The target is an endonuclease from the Terrabacteria group.

Target sequence: MPKNYFERKAKKLKELGDQGLLYKAQNPVSRDPNITKQYRQDMIKRIWKQYGKGNPVFAKKLIKRITSDMQPDHVWELQLGGPDTVKNLKFLDTFTNWHIGVKQIRPQIRDLPTGTKIKIKIDMGG

Starting minibinder: LIEEIRKALKRMEELKKKYGLEEADELFFIMKVMAEEALEGEYTEEEKKEFLEGYEEQIKKVEN

A model of the two together, with the target as the first chain:
């Protein structure tokens, strides 16, 4: 699990919890796939604009990484009250995304009533 | 070539700390992770040469 991606996501969730902003959403905002598509497409355009002429191998490898190995992820989870906006998106590798969501967040909230304020404890150990 | 990538990664870490770039620039963060993977042996020698040029170009842009 890439430590840098894990630490970034875990830090943000801790900060939101400490601010009292996380809760178990009754009616989470519906995910609009066009928002994640736009986020990915904008990054692809940026990579080509910046590197495509002078360093196309680098550009292609970056693009392959963000389209194949990573996915846009809601840093503030929709199920925890987060918005479905591009500002709430960062790229996260598939394994780390699954591990944080399924192995850490879901067990902590599964049995809570909706509307319960939450502090998420993310285990950053190896 | 590995040592050149190591120097580039070290420089990117310094720029992250000095200018707070990690949280403001998603592409910079991804590039740093790819440099770490290159040091772990993930890429061919040809790929590493191309990546080093990209890393150095990004570092120059941030410094200026």
């Amino acid at each position: 699990m890439p430590k840098n991606y894990f630490e970034r996501k875990a830090k943000k969730l801790k900060e939101l919890g400490d601010q009292g902003l996380l809760y178990k959403a009754q009616n989470p905002v519906s995910r609009d796939p066009n928002i994640t598509k736009q986020y990915r497409q904008d990054m692809i355009k940026r990579i080509w604009k910046q590197y495509g002429k002078g360093n196309p191998v680098f550009a292609k490898k970056l693009i392959k990484r963000i389209t194949s190995d990573m996915q846009p992820d809601h840093v503030w989870e929709l199920q925890l009250g987060g918005p479905d906006t591009v500002k709430n998106l960062k790229f996260l590798d598939t394994f780390t995304n699954w591990h944080i969501g399924v192995k850490q967040i879901r067990p902590q909230i599964r049995d809570l009533p909706t509307g319960t304020k939450i502090k998420i404890k993310i285990d950053m150990g190896g | 070539l590995i040592e050149e990538i190591r120097k580039a990664l070290k420089r990117m870490e310094e720029l992250k700390k000095k200018y707070g770039l990690e949280e403001a620039d998603e592409l910079f963060f991804i590039m740093k992770v790819m440099a770490e993977e290159a040091l772990e042996g993930e890429y061919t020698e040809e790929e590493k040469k191309e990546f080093l040029e990209g890393y150095e170009e990004q570092i120059k842009k941030v410094e200026n």

Every structure and effect on binding described here is computed rather than measured.

Round 1 introduces E26D and Q58M, and this variant ranks above the starting design for predicted binding. Binder Asp26 keeps the glutamate's salt bridge to target Arg8 and its hydrogen bond to the Phe91 backbone, and adds a hydrogen bond to Tyr39. In binder helix 3, Met58 rests against target Gln50, where glutamine hydrogen-bonds to Gln50 and Tyr51. Either mutation could account for the gain, and both enter the parent sequence, the best design so far.

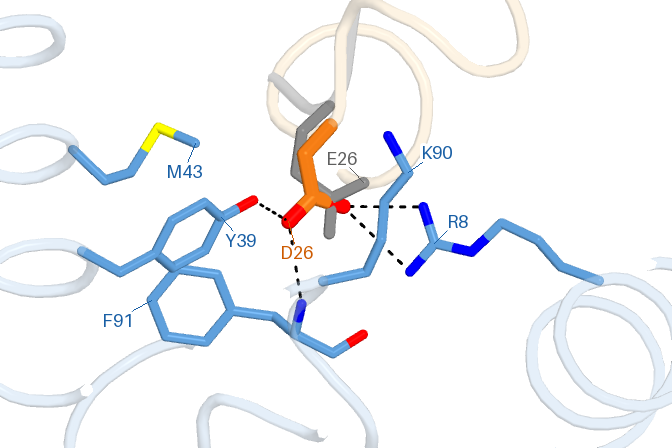
E26D with target Arg8, Tyr39, Met43, Lys90 and Phe91, showing the old side chain in gray, the new in orange and target residues in blue. In every panel, a dashed line is a polar contact in that particular model; the text goes by what most predictions agree on, which may be fewer bonds.

In round 2, the binder with D26E and F29L roughly matches the parent sequence in modelled binding. Glu26 keeps the bonds to target Tyr39 and Phe91 but loses the Arg8 salt bridge, while Leu29 holds target Asn4 and Arg8 but loses Tyr5. Either acid seems workable at position 26. The parent sequence stays.

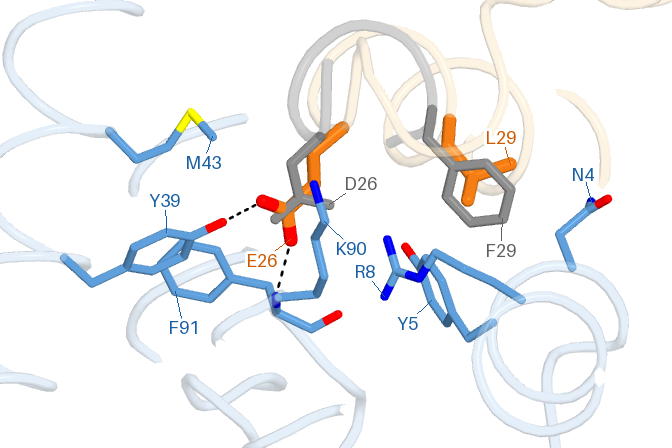
D26E and F29L with target Asn4, Tyr5, Arg8, Tyr39 and Phe91.

Round 3 tries Y55I and M58Y, and predicted binding holds steady. Ile55 gives up the tyrosine's contact with target Phe58, and Tyr58 only grazes target Arg46, Gln50 and Tyr51. The aromatic contact at binder position 55 appears dispensable, but neither mutation is kept.

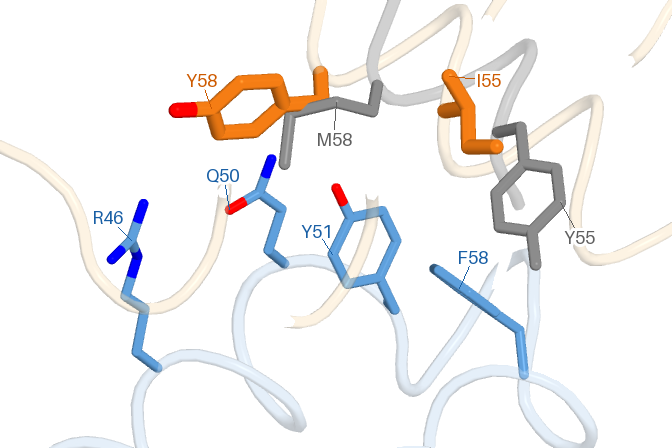
M58Y and Y55I with target Arg46, Gln50, Tyr51 and Phe58.

Benchmarked against the parent sequence, round 4's F29H and M31Q variant ranks lower for predicted binding and is dropped. His29 retains the phenylalanine's partners, and Gln31 even adds a hydrogen bond to target Tyr51. Both mutations make helix 2 more polar beside target aromatic rings, so the cost of shedding water may outweigh that bond.

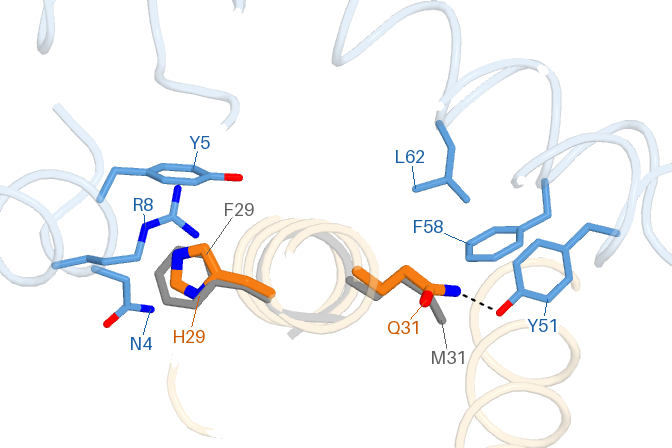
F29H and M31Q with target Tyr5, Arg8, Tyr51, Phe58 and Leu62.

In round 5, the binder with D26H and E53A is predicted to underperform the parent sequence by a wide margin and is discarded. Its placement is too uncertain to read new contacts. Binder Glu53 only brushes target Asn55 in the parent, so losing Asp26's charge beside target Arg8 is the likelier cause.

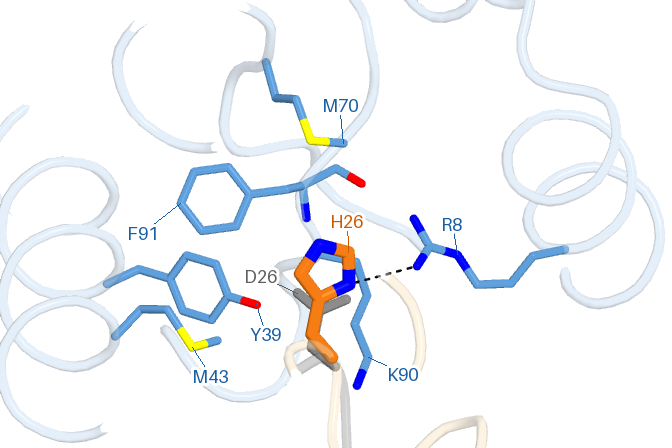
D26H with target Arg8, Tyr39, Met43, Met70, Lys90 and Phe91.

The takeaway for K48L and M58E in round 6 is that computed binding deteriorates, so neither stays. Binder position 48 makes no lasting target contact either way. Glu58 hydrogen-bonds to target Gln50 and Tyr51, as the original glutamine does. This site may prefer a less polar side chain, though K48L could act indirectly.

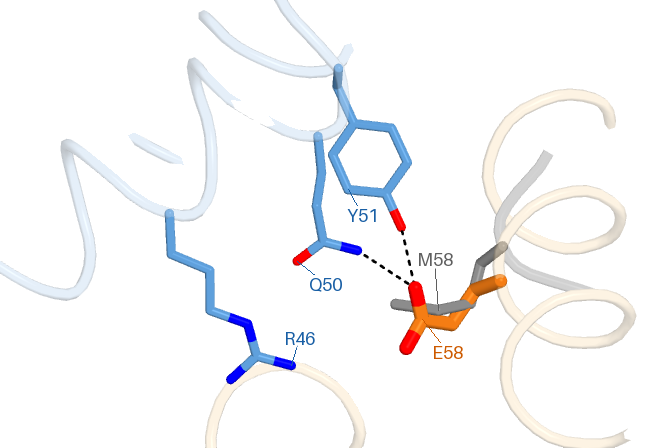
M58E with target Arg46, Gln50 and Tyr51.

Against the parent sequence, round 7's D26L and E47G variant ranks far lower for predicted binding and is rejected. No reliable complex emerges. The mutations remove the acids that pair with target Arg8 and Lys61, and glycine may also loosen binder helix 3.

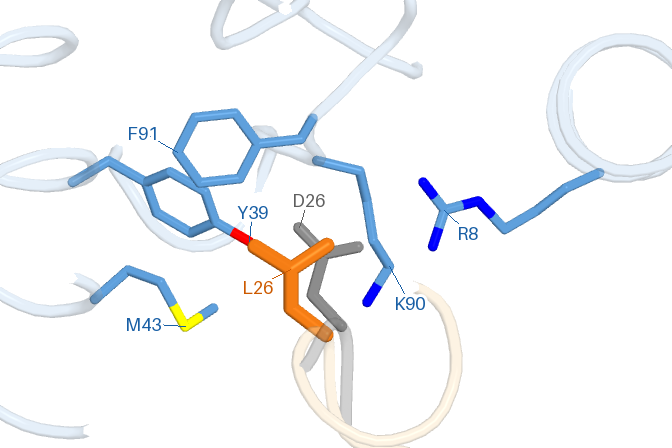
D26L, with the variant laid onto the earlier design's pose, beside target Arg8, Tyr39, Met43, Lys90 and Phe91.

In round 8, the binder with L27N and E53L falls short of the parent sequence in modelled binding and is set aside. Its pose is uncertain. In the parent, binder Leu27 nestles among target Met43, Arg46, Ile47 and Leu62, a largely hydrophobic patch that probably suits asparagine poorly.

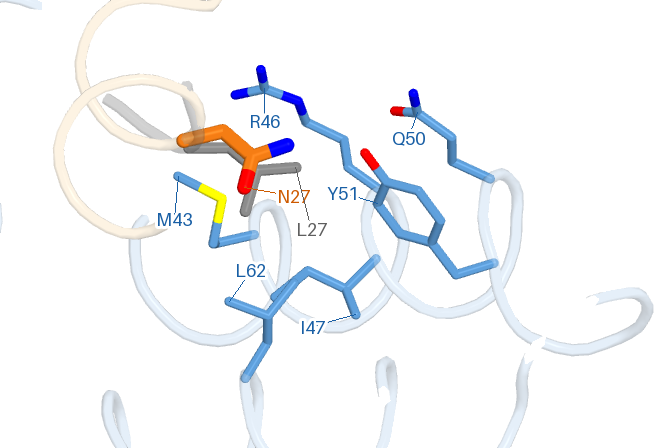
L27N with target Met43, Arg46, Ile47 and Leu62.

Round 9 brings A24Q and K61T, and expected binding is about unchanged. Gln24, in a binder loop, skims target Lys90, while Thr61 replaces the lysine's packing against target Gln50 with a hydrogen bond. These polar contacts seem to add little, and the parent sequence stands.

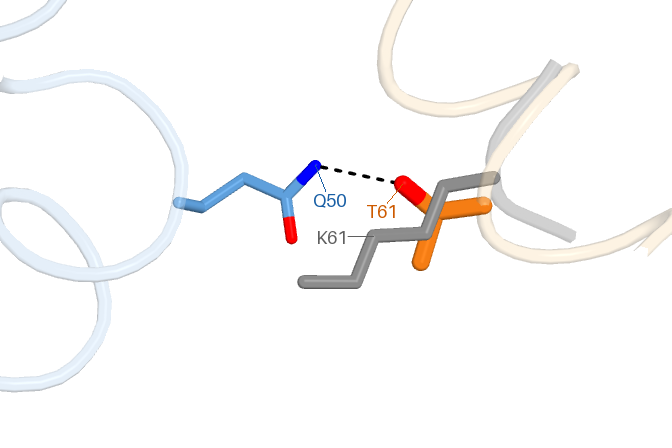
K61T with target Gln50.

Compared with the parent sequence, round 10's E22R and L27Y variant ranks lower for predicted binding and is not kept. It cannot be placed with confidence. Tyrosine may be too bulky for the patch that binder Leu27 fills. Binder Glu22 has no stable target contact to lose, though reversing its charge could also matter.

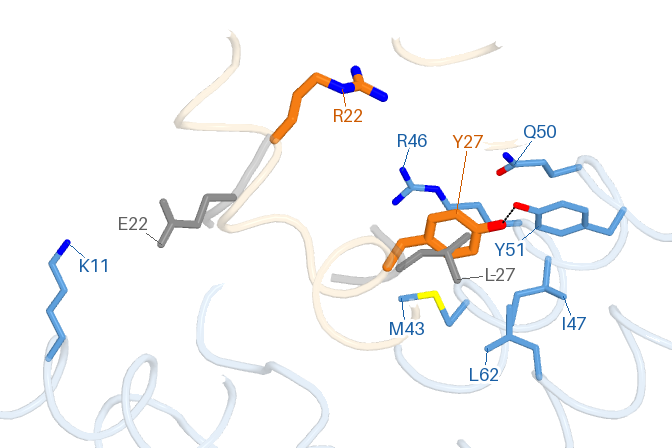
L27Y and E22R with target Lys11, Met43, Arg46, Ile47 and Leu62.

In round 11, the binder with E47D and Y55N is predicted to match the parent sequence, which stays in place. Asp47 keeps the salt bridge to target Lys61 without the glutamate's packing, and Asn55 scarcely reaches target Phe58. As in round 3, the ring of binder Tyr55 looks optional.

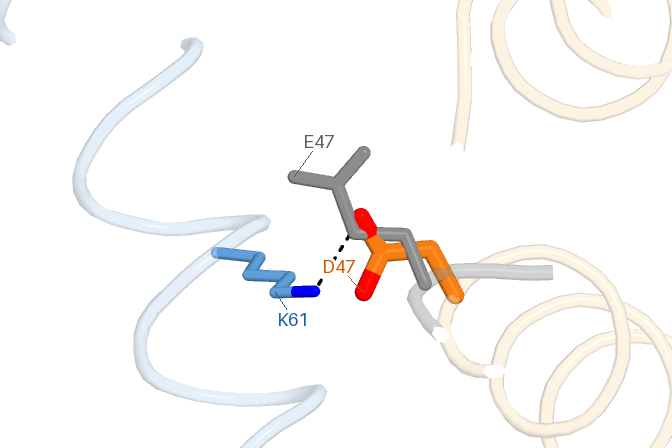
E47D with target Lys61.

For L27D and M34F in round 12, computed binding deteriorates sharply, and both are dropped. With no trustworthy pose, the cause can only be inferred. Asp27 would put a charge in the target's hydrophobic patch, and Phe34 may crowd target Leu62 and Arg65, which the flexible methionine touches.

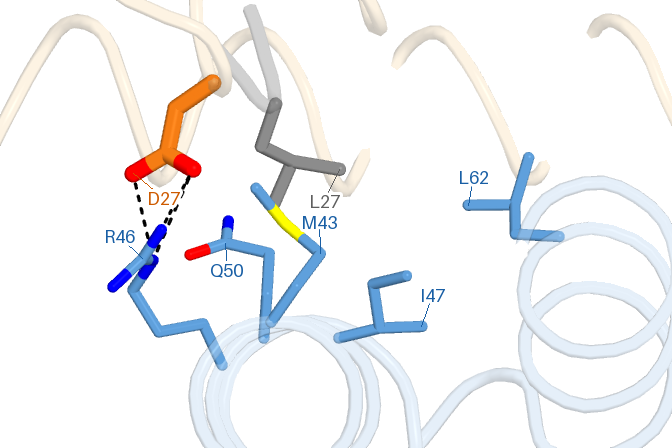
L27D with target Met43, Arg46, Ile47, Gln50 and Leu62.

Benchmarked against the parent sequence, round 13's M31V and E36D variant ranks higher for predicted binding. Val31 keeps the methionine's contact with target Phe58 and trades Tyr51 for Leu62, while Asp36 preserves the hydrogen bond to target Asn4. Binder Ile30 also gains target Tyr5, and binder Met34 gains target Phe58. A compact hydrophobic residue may seat helix 2 better, although neither mutation is tested alone. Both carry forward.

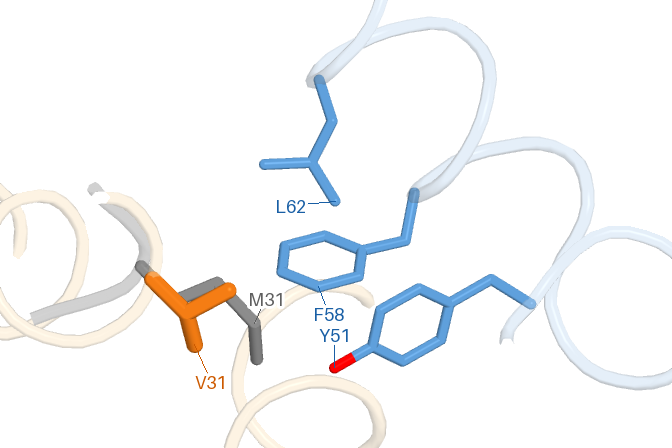
M31V with target Tyr51, Phe58 and Leu62.

In round 14, the binder with K16M and E57K is predicted to outbind the parent sequence and replaces it. Lys57 lies against target Tyr51 as the glutamate does, and adds hydrogen bonds to target Asn55 and the Gln50 backbone. Lysine can donate such bonds where glutamate cannot, which plausibly explains the gain. Position 16, in binder helix 1, has no consistent target contact, but an indirect contribution remains possible.

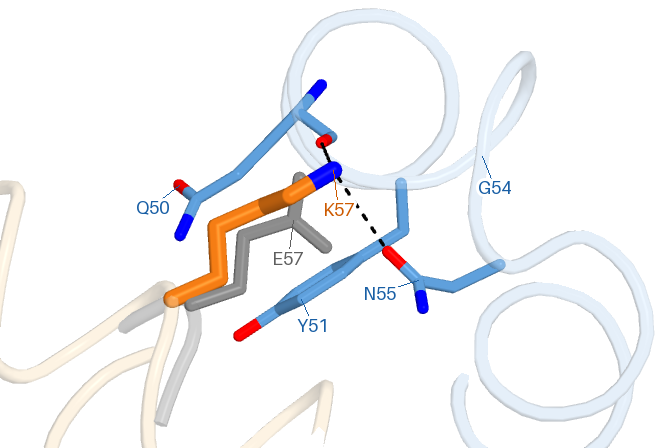
E57K with target Gln50, Tyr51, Gly54 and Asn55.

Round 15 pairs L21P with E22S, and modelled binding weakens, so neither is kept. In this binder loop, Ser22 loses the glutamate's salt bridge to target Lys11 and its packing against Arg8, leaving only glancing contacts. Pro21 hardly meets the target and may constrain the loop unfavorably.

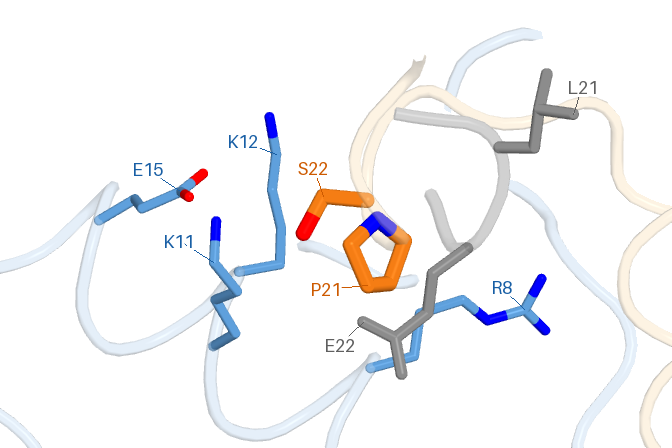
E22S and L21P, with the old binder laid onto the new pose, beside target Arg8, Lys11, Lys12 and Glu15.

Against the parent sequence, round 16's L21P and E37D variant ranks far lower for predicted binding and is rejected. Asp37 keeps the salt bridge to target Arg65, but the loop contacts shift. Pro21 takes over from binder Glu22 against target Arg8, Glu22 sits near the like charge of target Glu15, and binder Glu23 loses its salt bridge to target Lys12. Proline is a suspect here as in round 15, though the contacts do not clearly explain the larger loss.

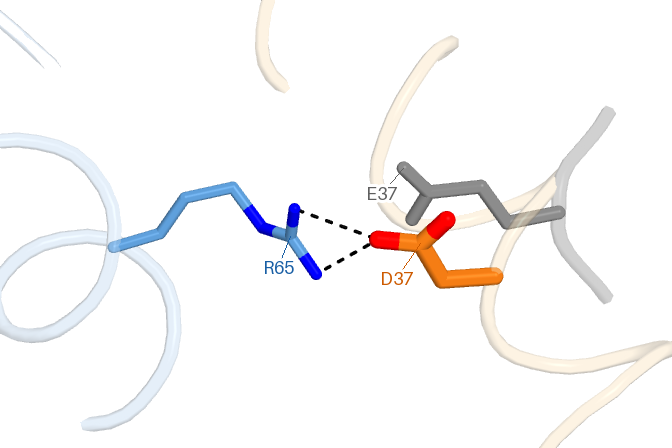
E37D with target Arg65.

The best design is that of round 14, which carries K16M, E26D, M31V, E36D, E57K and Q58M and ranks far above the start for predicted binding.

Final sequence: LIEEIRKALKRMEELMKKYGLEEADDLFFIVKVMADEALEGEYTEEEKKEFLEGYEKMIKKVEN

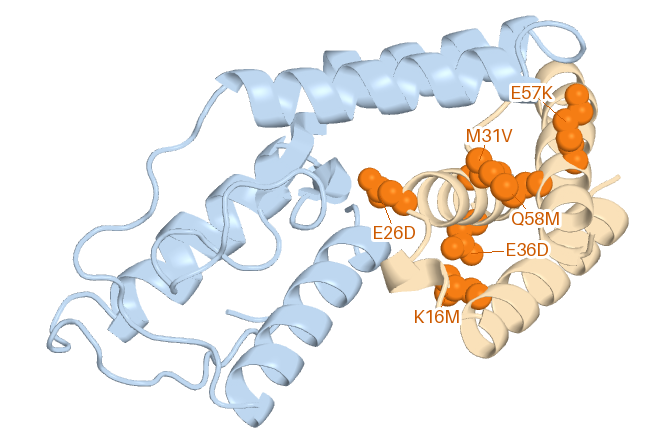
The whole final complex, with the target in pale blue, the binder in pale orange and side chains that differ from the start as orange spheres.

The predictions favor a binder anchored through helix 2, with an acid at position 26 facing target Arg8, Tyr39 and the Phe91 backbone, and leucine at 27 against target Met43 and Ile47. Hydrophobic side chains at binder positions 29, 30, 31 and 34 cover target Tyr5, Phe91, Phe58 and Leu62, with compact valine at 31 in the best design. On helix 3, lysine at 57 and methionine at 58 appear to suit the target surface around Gln50, while position 55 is tolerant. Binder Glu22, Glu23 and Glu37 meet target Lys11, Lys12 and Arg65.

Judging from paired mutations, the predictions disfavor removing the acid at 26, placing a polar or bulky residue at 27, making 29 and 31 polar together, and introducing glutamate at 58 or proline at 21.